The target was a CRM domain-containing protein from Bacillales.

Target sequence: MLTATQKRFLRKEAHNIQPIFQVGKGSVSPNLIIQVKEALEARELIKISILQNCEEDKQTVAEKISSRTGADIVQVIGRTIILYKTSVNKQQIKLP

Starting antibody Fv, numbered sequentially along each chain: VH: DVKLQESGGGLVQPGGSLKLSCAASGFTFSSYQMSWVRQTPEKRLEWVAYISLNGGTTYYPDTVKGRFTISRDNAKNTLYLQMNSLKEDTAMYYCARYNGSYGDFYGMDVWGAGTTVTVSS VL: DIQMTQSPSSLSASLGGKVTITCKASQDIDDYLAWYQHKPGKGPRLLIHYDGKRAPGIPSRFSGSGSGRDYSFSISNLEPEDIATYYCLQFDFKGTFGGGTKLEIK

Co-folded model of the target and the binder:
């Protein structure tokens, strides 16, 4: 279980991470989920931006991506979603 | 063999508490989202909790939110359900392995045989 | 919250026959709907996962189809072992089961 301390750590680590995916008019697509899963395996901690043309509520977008990838939602702030998933093959982030 | 085994059910008074356990074997437990599902005496199936791979994200329906807590110990291959303030919660409780990815099998693909919780005064 | 309307609530059919069960969602669910068989004393068994595909080891006489809000499940060549209750489940980050369909063989 991620603790409150671990979530705070992940939010802090995410400050300098740039968004690598954008969610637009089509919202959460199958191809986005595949790419997000691959990126999480490679990086463990990623940012996704939600474009203005996305009509779906940002919290719902985050929840769909979390459910469909297994990732934890670290933070939803503004139009940015921060996700964390421990790598199966190459763990990189050491949680406190 | 892939297996889930629930335990911890029993008879409890209204307002009481129980903690259910689900032991997993035959697969990499930390790689799967997990859920608890219950079957009511009326034979309806109801989802009651979801947990992400690392347990940092959990969801509950309004009927149990604030009373039930799902948790997992990936080192022990065990899923838990803490149930407090029990009321109309009599049911058979199942743990289920969930796979929510495209390109893989989706849904709750492996289930335990269940454990019975009876709330009776 | 998503509502799932499953029809019919019960069915009676002959051996070797075919039955069809439907589930209608209150909104588009992106094909995140699966079908389960449930027998007394056992946990539910996944038959048809998302996108209408059979789970491993499920005979071809079981099938699923649908999209958007409307989903169907069929069993052909009914066998005595098919006596069970059948459920659809929509699950994404929250889950909703259909009310169930009790199948009897006459």
């Amino acid at each position: 279980m991620l603790t409150a301390t671990q979530k705070r750590f992940l939010r802090k680590e995410a400050h300098n991470i740039q968004p690598i995916f954008q969610v637009g008019k089509g919202s959460v697509s199958p191809n986005l989920i595949i790419q997000v899963k691959e990126a999480l395996e490679a990086r463990e901690l990623i940012k996704i931006s939600i474009l203005q043309n996305c009509e779906e509520d940002k919290q719902t977008v985050a929840e769909k991506i979390s459910s469909r990838t297994g990732a934890d939602i670290v933070q939803v702030i503004g139009r940015t979603i921060i996700l964390y998933k421990t790598s199966v093959n190459k763990q990189q982030i050491k949680l406190p | 063999d892939v297996k889930l085994q629930e335990s911890g059910g029993g008879l409890v008074q209204p307002g009481g508490s129980l903690k259910l356990s689900c032991a997993a074997s035959g697969f990499t437990f930390s790689s799967y989202q997990m859920s608890w599902v219950r079957q009511t005496p009326e034979k309806r199936l109801e989802w009651v909790a979801y947990i992400s791979l690392n347990g940092g994200t959990t969801y509950y329906p309004d009927t149990v939110k604030g009373r039930f807590t799902i948790s997992r110990d990936n080192a022990k291959n065990t899923l838990y359900l803490q149930m407090n303030s029990l009321k109309e919660d009599t049911a058979m409780y199942y743990c289920a392995r969930y796979n929510g990815s495209y390109g893989d099998f989706y849904g709750m693909d492996v289930w335990g045989a269940g454990t019975t919780v009876t709330v009776s005064s | 919250d998503i509502q799932m309307t499953q029809s019919p609530s019960s069915l009676s059919a002959s051996l070797g026959g075919k039955v069809t069960i439907t589930c209608k969602a209150s909104q588009d669910i992106d094909d995140y709907l699966a079908w389960y068989q449930h027998k007394p004393g056992k946990g539910p068994r996944l038959l048809i996962h998302y996108d209408g595909k059979r789970a491993p080891g499920i005979p071809s006489r079981f099938s699923g189809s649908g999209s958007g809000r409307d989903y169907s499940f069929s069993i052909s060549n009914l066998e005595p072992e098919d006596i069970a209750t059948y459920y659809c489940l929509q699950f994404d980050f929250k889950g909703t089961f259909g009310g169930g369909t009790k199948l009897e063989i006459k």

Every structure described, like every gain or loss in binding, was a computational estimate rather than a measurement.

The first trial was VH Ser52Gly/Tyr102Gly. Ser52, in CDR-H2, had hydrogen-bonded to target Asp72, while Tyr102, in CDR-H3, had rested against target Pro30. Under these mutations, the interface was predicted to become far weaker. No reliable complex emerged, but losing the serine hydroxyl plausibly contributed.

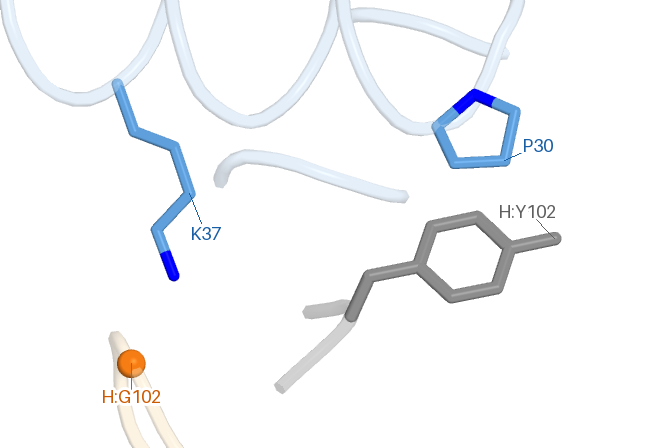
VH Tyr102Gly overlaid on the parent pose, old side chain gray and new residue orange, with target Pro30 and Lys37 in blue. These views use one predicted model apiece and draw its polar contacts as dashes; a bond that most other predictions lack is treated as absent in the text.

Next came VH Gly100Asp/Tyr102Glu, replacing the same tyrosine and a glycine that had grazed target Ser67 and Arg68. Against the parent sequence, meaning the best design so far, the variant lost heavily on predicted affinity. Its placement was uncertain, leaving the cause unexplained.

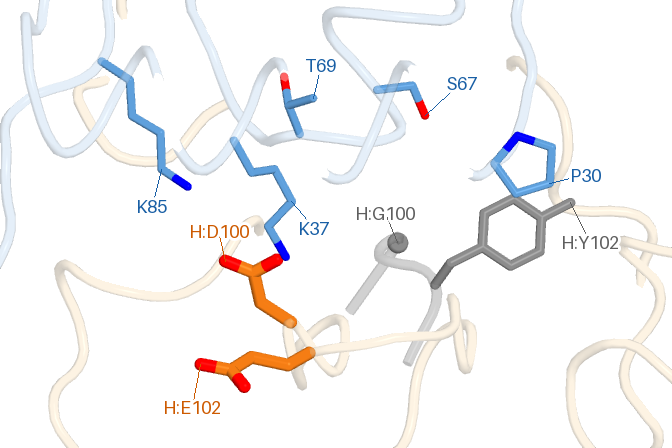
VH Gly100Asp/Tyr102Glu on the parent pose, with target Pro30, Lys37 and Ser67.

VH Thr57Tyr/Tyr59His/Tyr102Leu altered residues that had contacted the target's Ile73 backbone, Glu63 and Pro30, respectively. Scoring suggested much poorer binding, without a dependable structure. A bulky tyrosine may have been unable to reproduce threonine's close hydrogen bond to the target backbone.

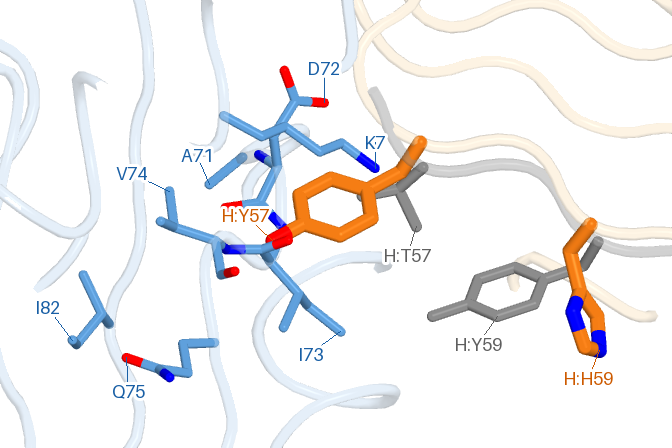
VH Thr57Tyr/Tyr59His on the parent pose, with target Asp72 and Ile73.

The binder was then given VH Asn54Asp/Ser101Arg. Asn54 had hydrogen-bonded to target Met1, Leu2 and Thr86, and Ser101 to target Lys37 and Arg68. The predicted outcome for binding was a steep decline. No clear pose formed; arginine may have been repelled by those two basic residues.

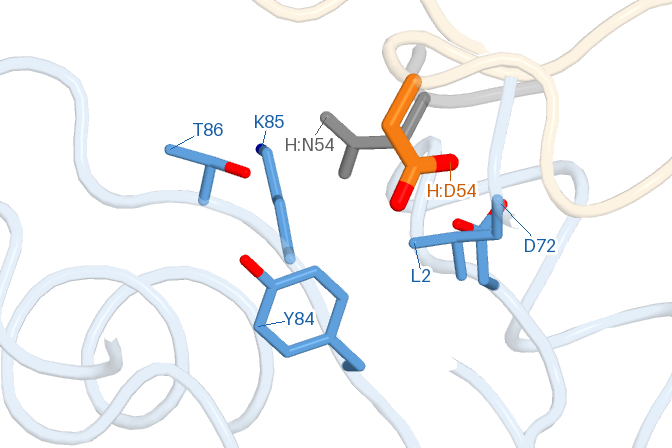
VH Asn54Asp on the parent pose, with target Leu2, Asp72 and Thr86.

VH Tyr102Val, at the contact with target Pro30, was paired with VL Asp92Leu in CDR-L3, where aspartate had salt-bridged target Arg68. The modelled interface became far weaker, with no settled pose. Leucine's inability to pair with a charge was a likely factor.

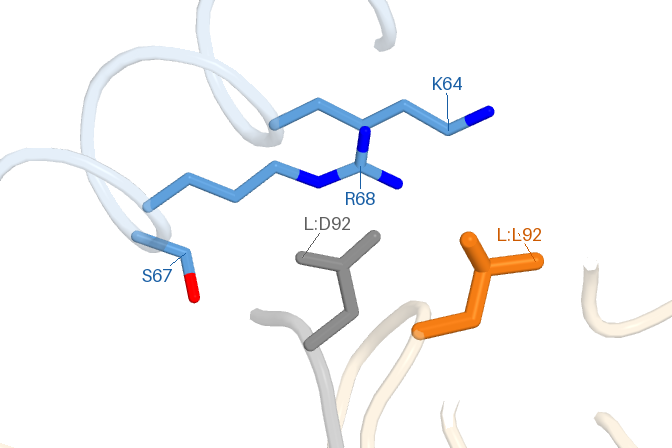
VL Asp92Leu on the parent pose, with target Lys64, Ser67 and Arg68.

VH Asn54Glu/Gly56Ile changed the asparagine bonded to the target's N-terminus and Thr86, and a glycine whose backbone had bonded to target Lys7 and Asp72. The variant fell far behind the parent sequence on predicted affinity. Both new residues lay against target Leu2 and Asp72, but the hydrogen bonds to target Met1, Lys7 and Thr86 disappeared. Added packing apparently could not replace them.

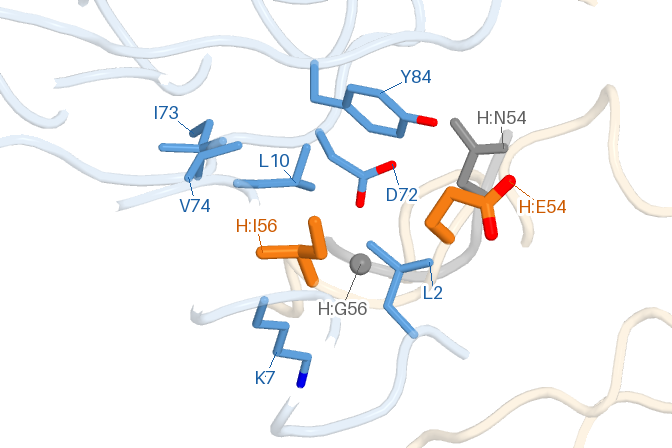
VH Asn54Glu/Gly56Ile with target Leu2, Lys7, Asp72 and Tyr84.

VH Gly56Thr/Tyr59Lys replaced that glycine again, along with the ring lying against target Glu63. Scoring pointed to much poorer binding and gave no trustworthy complex. Glycine permits backbone turns that branched residues resist, so threonine may have distorted the loop.

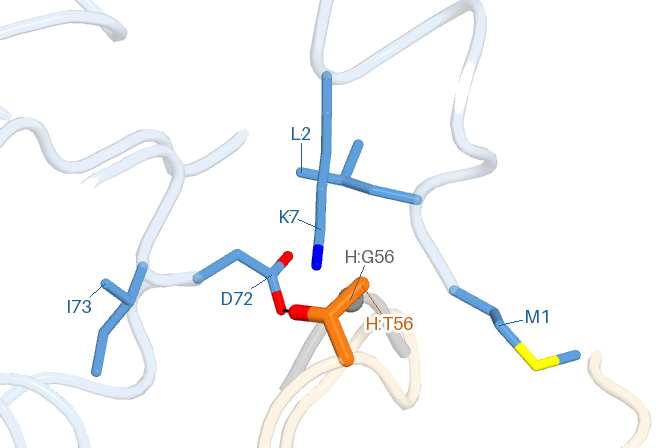
VH Gly56Thr with target Leu2, Lys7 and Asp72.

The next change, VH Gly100Asn/Tyr102Pro, revisited the glycine near target Arg68 and the tyrosine on target Pro30. The computed result was a decline in binding. Both new residues only brushed the target. VL Asp30 traded its salt bridge with target Lys64 for contact with target Pro30, and VL Asp92 lost a backbone bond to target Ser67. Proline may have reshaped CDR-H3 and shifted the fit.

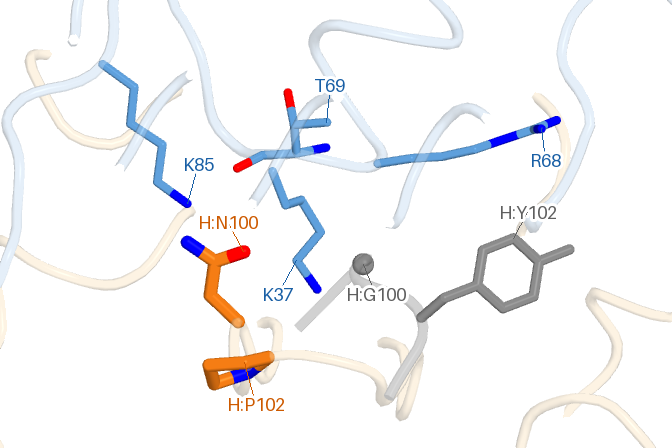
VH Gly100Asn/Tyr102Pro, parent overlaid on the new pose, with target Lys37 and Arg68.

VH Leu53Ser/Gly55Val came with VL Asp92Tyr. Leu53 had touched target Gly70 and Lys85, Gly55 had skimmed the target's N-terminus, and Asp92 had paired with target Arg68. The interface was predicted to weaken greatly. With no credible pose, the missing salt-bridge partner was only one possible cause.

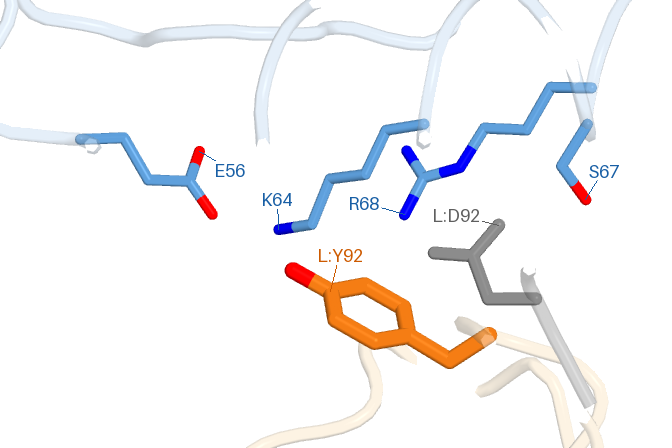
VL Asp92Tyr on the parent pose, with target Lys64 and Arg68.

Another trial joined VH Leu53Pro to VL Tyr32Arg in CDR-L1. Besides its packing, Leu53 had made a backbone hydrogen bond to target Gly70; Tyr32 had leaned on target Arg68. Against the parent sequence, this variant won on predicted affinity and replaced it. Pro53 lost the bond but still touched target Gly70, and VH Thr57 gained a hydrogen bond to target Asp72. Arg32 packed against target Arg68 despite their like charges. Proline may have stiffened CDR-H2 in a useful shape, though neither mutation was tested alone.

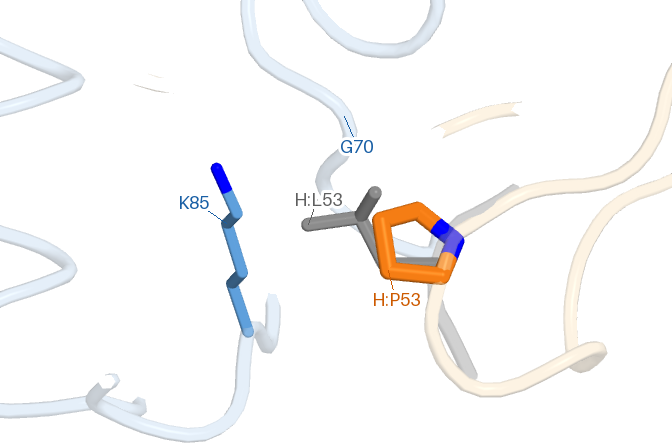
VH Leu53Pro with target Gly70 and Lys85.

VH Pro53Thr/Thr57Val with VL Arg32Phe then replaced both newcomers and the threonine bonded to target Asp72 and Ile73. Scoring suggested far poorer binding, and the pose was unresolved. Valine matches threonine's shape but lacks its hydroxyl, so lost hydrogen bonds were a plausible contributor.

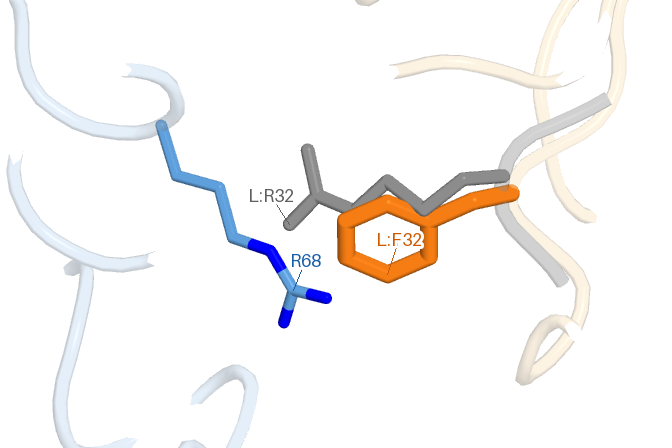
VL Arg32Phe on the parent pose, with target Arg68.

VH Gly56Trp/Thr57Val changed two partners of target Asp72, while VL Phe93Glu removed a ring lying across target Thr60, Glu63 and Lys64. The expected outcome was a sharp drop in binding. No firm pose emerged; tryptophan may have crowded the loop, and glutamate may have repelled target Glu63.

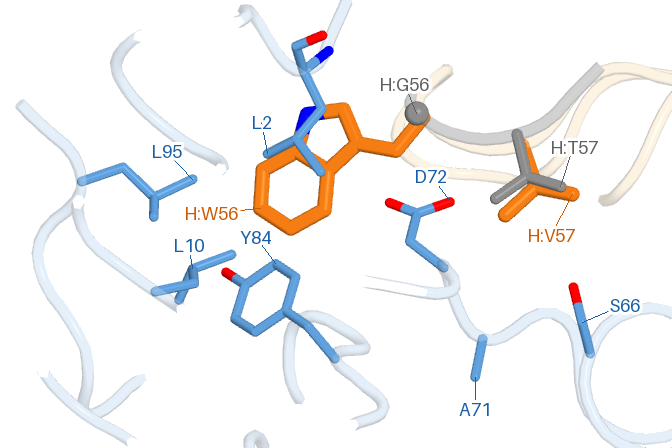
VH Gly56Trp/Thr57Val on the parent pose, with target Leu2, Asp72 and Tyr84.

In VH Tyr50His/Gly55Ser/Tyr106Glu, the first two positions had only skirted the target, near its Ser67 and N-terminus, and the third had made no lasting contact. Under these mutations, the predicted interface became far weaker. The antibody sat differently, with Glu106 just reaching target Ser67 and the other two making no stable contact. The original residues may have supported the loops' shapes.

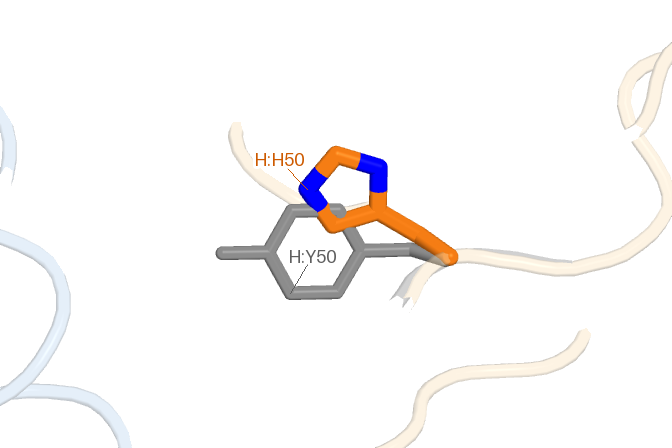
VH Tyr50His, parent overlaid on the new pose.

VH Ser31Glu/Tyr50Arg/Gly56Arg altered a noncontacting CDR-H1 serine, the tyrosine near target Ser67 and the glycine bonded to target Lys7 and Asp72. It lost badly to the parent sequence on computed affinity and could not be placed reliably. Arginine at VH 56 may have been too bulky.

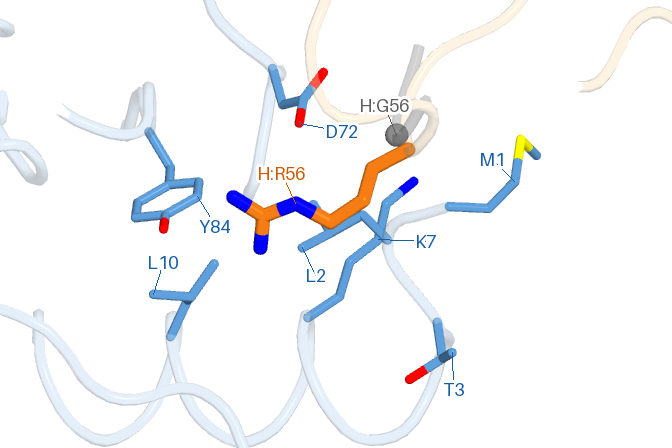
VH Gly56Arg on the parent pose, with target Leu2, Lys7 and Asp72.

VH Ser52Thr/Gly100Asn changed the serine bonded to target Asp72 and a glycine by then lacking steady contact. Scoring suggested better binding, and both mutations entered the parent sequence. Thr52 kept the hydrogen bond, Asn100 made no lasting contact, and VL Phe93 lost a backbone bond to target Ser67. These contacts did not explain the gain.

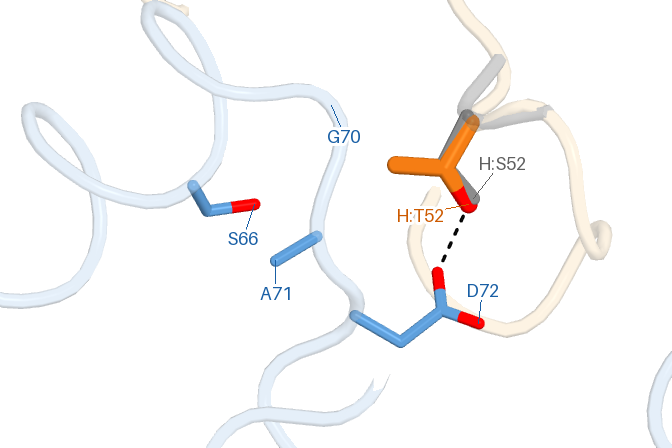
VH Ser52Thr with target Ser66, Gly70 and Asp72.

The binder next received VH Gly56Ser/Thr57Asn/Gly103Tyr, affecting two partners of target Asp72 and a glycine at the edge of target Lys37. The outcome was a large decline in predicted binding, with no convincing pose. Even small polar replacements may have upset the CDR-H2 hydrogen bonds, although the tyrosine could also have been responsible.

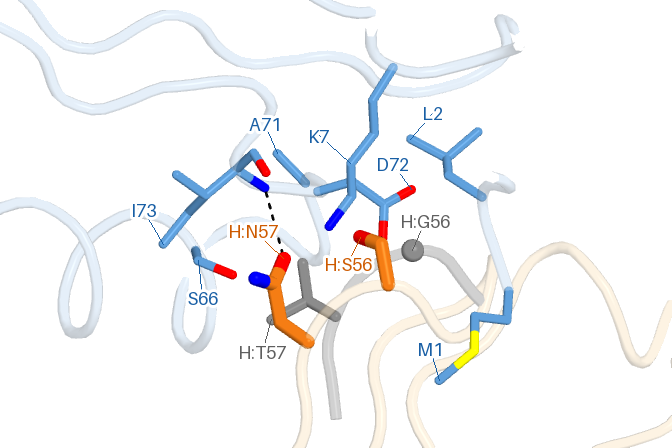
VH Gly56Ser/Thr57Asn with target Lys7, Asp72 and Ile73.

VH Tyr102Gly was combined with VL Asp31Lys/Lys94Arg. The tyrosine by then only grazed target Lys37, and neither VL residue had held a steady contact. The interface was predicted to become stronger, and all three mutations were kept. Arg94 packed against target Glu63 and formed a salt bridge with it, while Gly102 and Lys31 stayed peripheral. VH Tyr50 engaged target Ser67 and VH Thr52 met target Gly70, although CDR-H2 lost some contacts with target Met1, Leu2 and Lys7. The new charge pair was a likely contributor, but was never isolated.

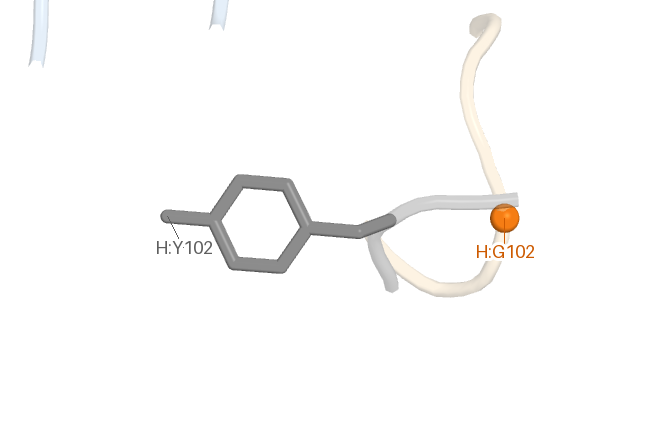
VH Tyr102Gly, parent overlaid on the new pose.

This design was the best overall, with far better predicted binding than the start. It carried VH Ser52Thr/Leu53Pro/Gly100Asn/Tyr102Gly and VL Asp31Lys/Tyr32Arg/Lys94Arg.

Final sequence: VH: DVKLQESGGGLVQPGGSLKLSCAASGFTFSSYQMSWVRQTPEKRLEWVAYITPNGGTTYYPDTVKGRFTISRDNAKNTLYLQMNSLKEDTAMYYCARYNNSGGDFYGMDVWGAGTTVTVSS VL: DIQMTQSPSSLSASLGGKVTITCKASQDIDKRLAWYQHKPGKGPRLLIHYDGKRAPGIPSRFSGSGSGRDYSFSISNLEPEDIATYYCLQFDFRGTFGGGTKLEIK

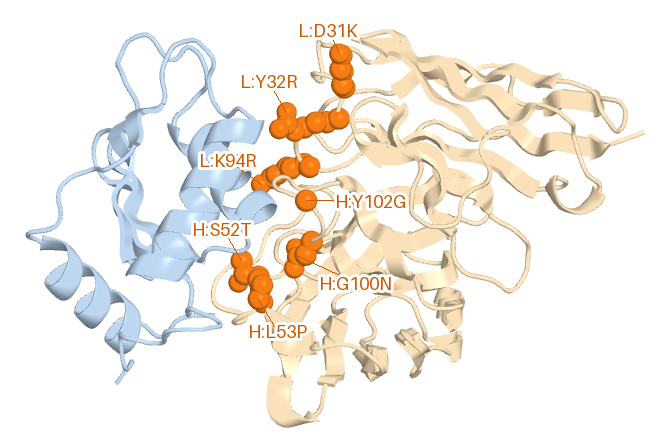
The final complex, target pale blue and binder pale orange, with side chains that differ from the start as orange spheres.

The predictions favored a compact, hydrogen-bonding CDR-H2 against target Gly70, Asp72 and Ile73. In VH, that meant small hydroxyl-bearing residues at 52 and 57, proline at 53, glycine at 55 and 56, and Asn54 reaching target Thr86. Along the neighboring target helix, they favored VH Gln33 and Tyr50 bonding to target Ser67, aromatic rings at VH 59 and VL 93, and complementary charges: VL Asp92 for target Lys64 and Arg68, and VL Arg94 for target Glu63. VH 102 needed no ring in the final setting.

The predictions disfavored variants that added a side chain at VH 56, put an acid at VH 54, or removed the hydroxyl at VH 52, the threonine at VH 57 or the charge at VL 92. Because mutations always came in groups, each of these preferences remained an inference.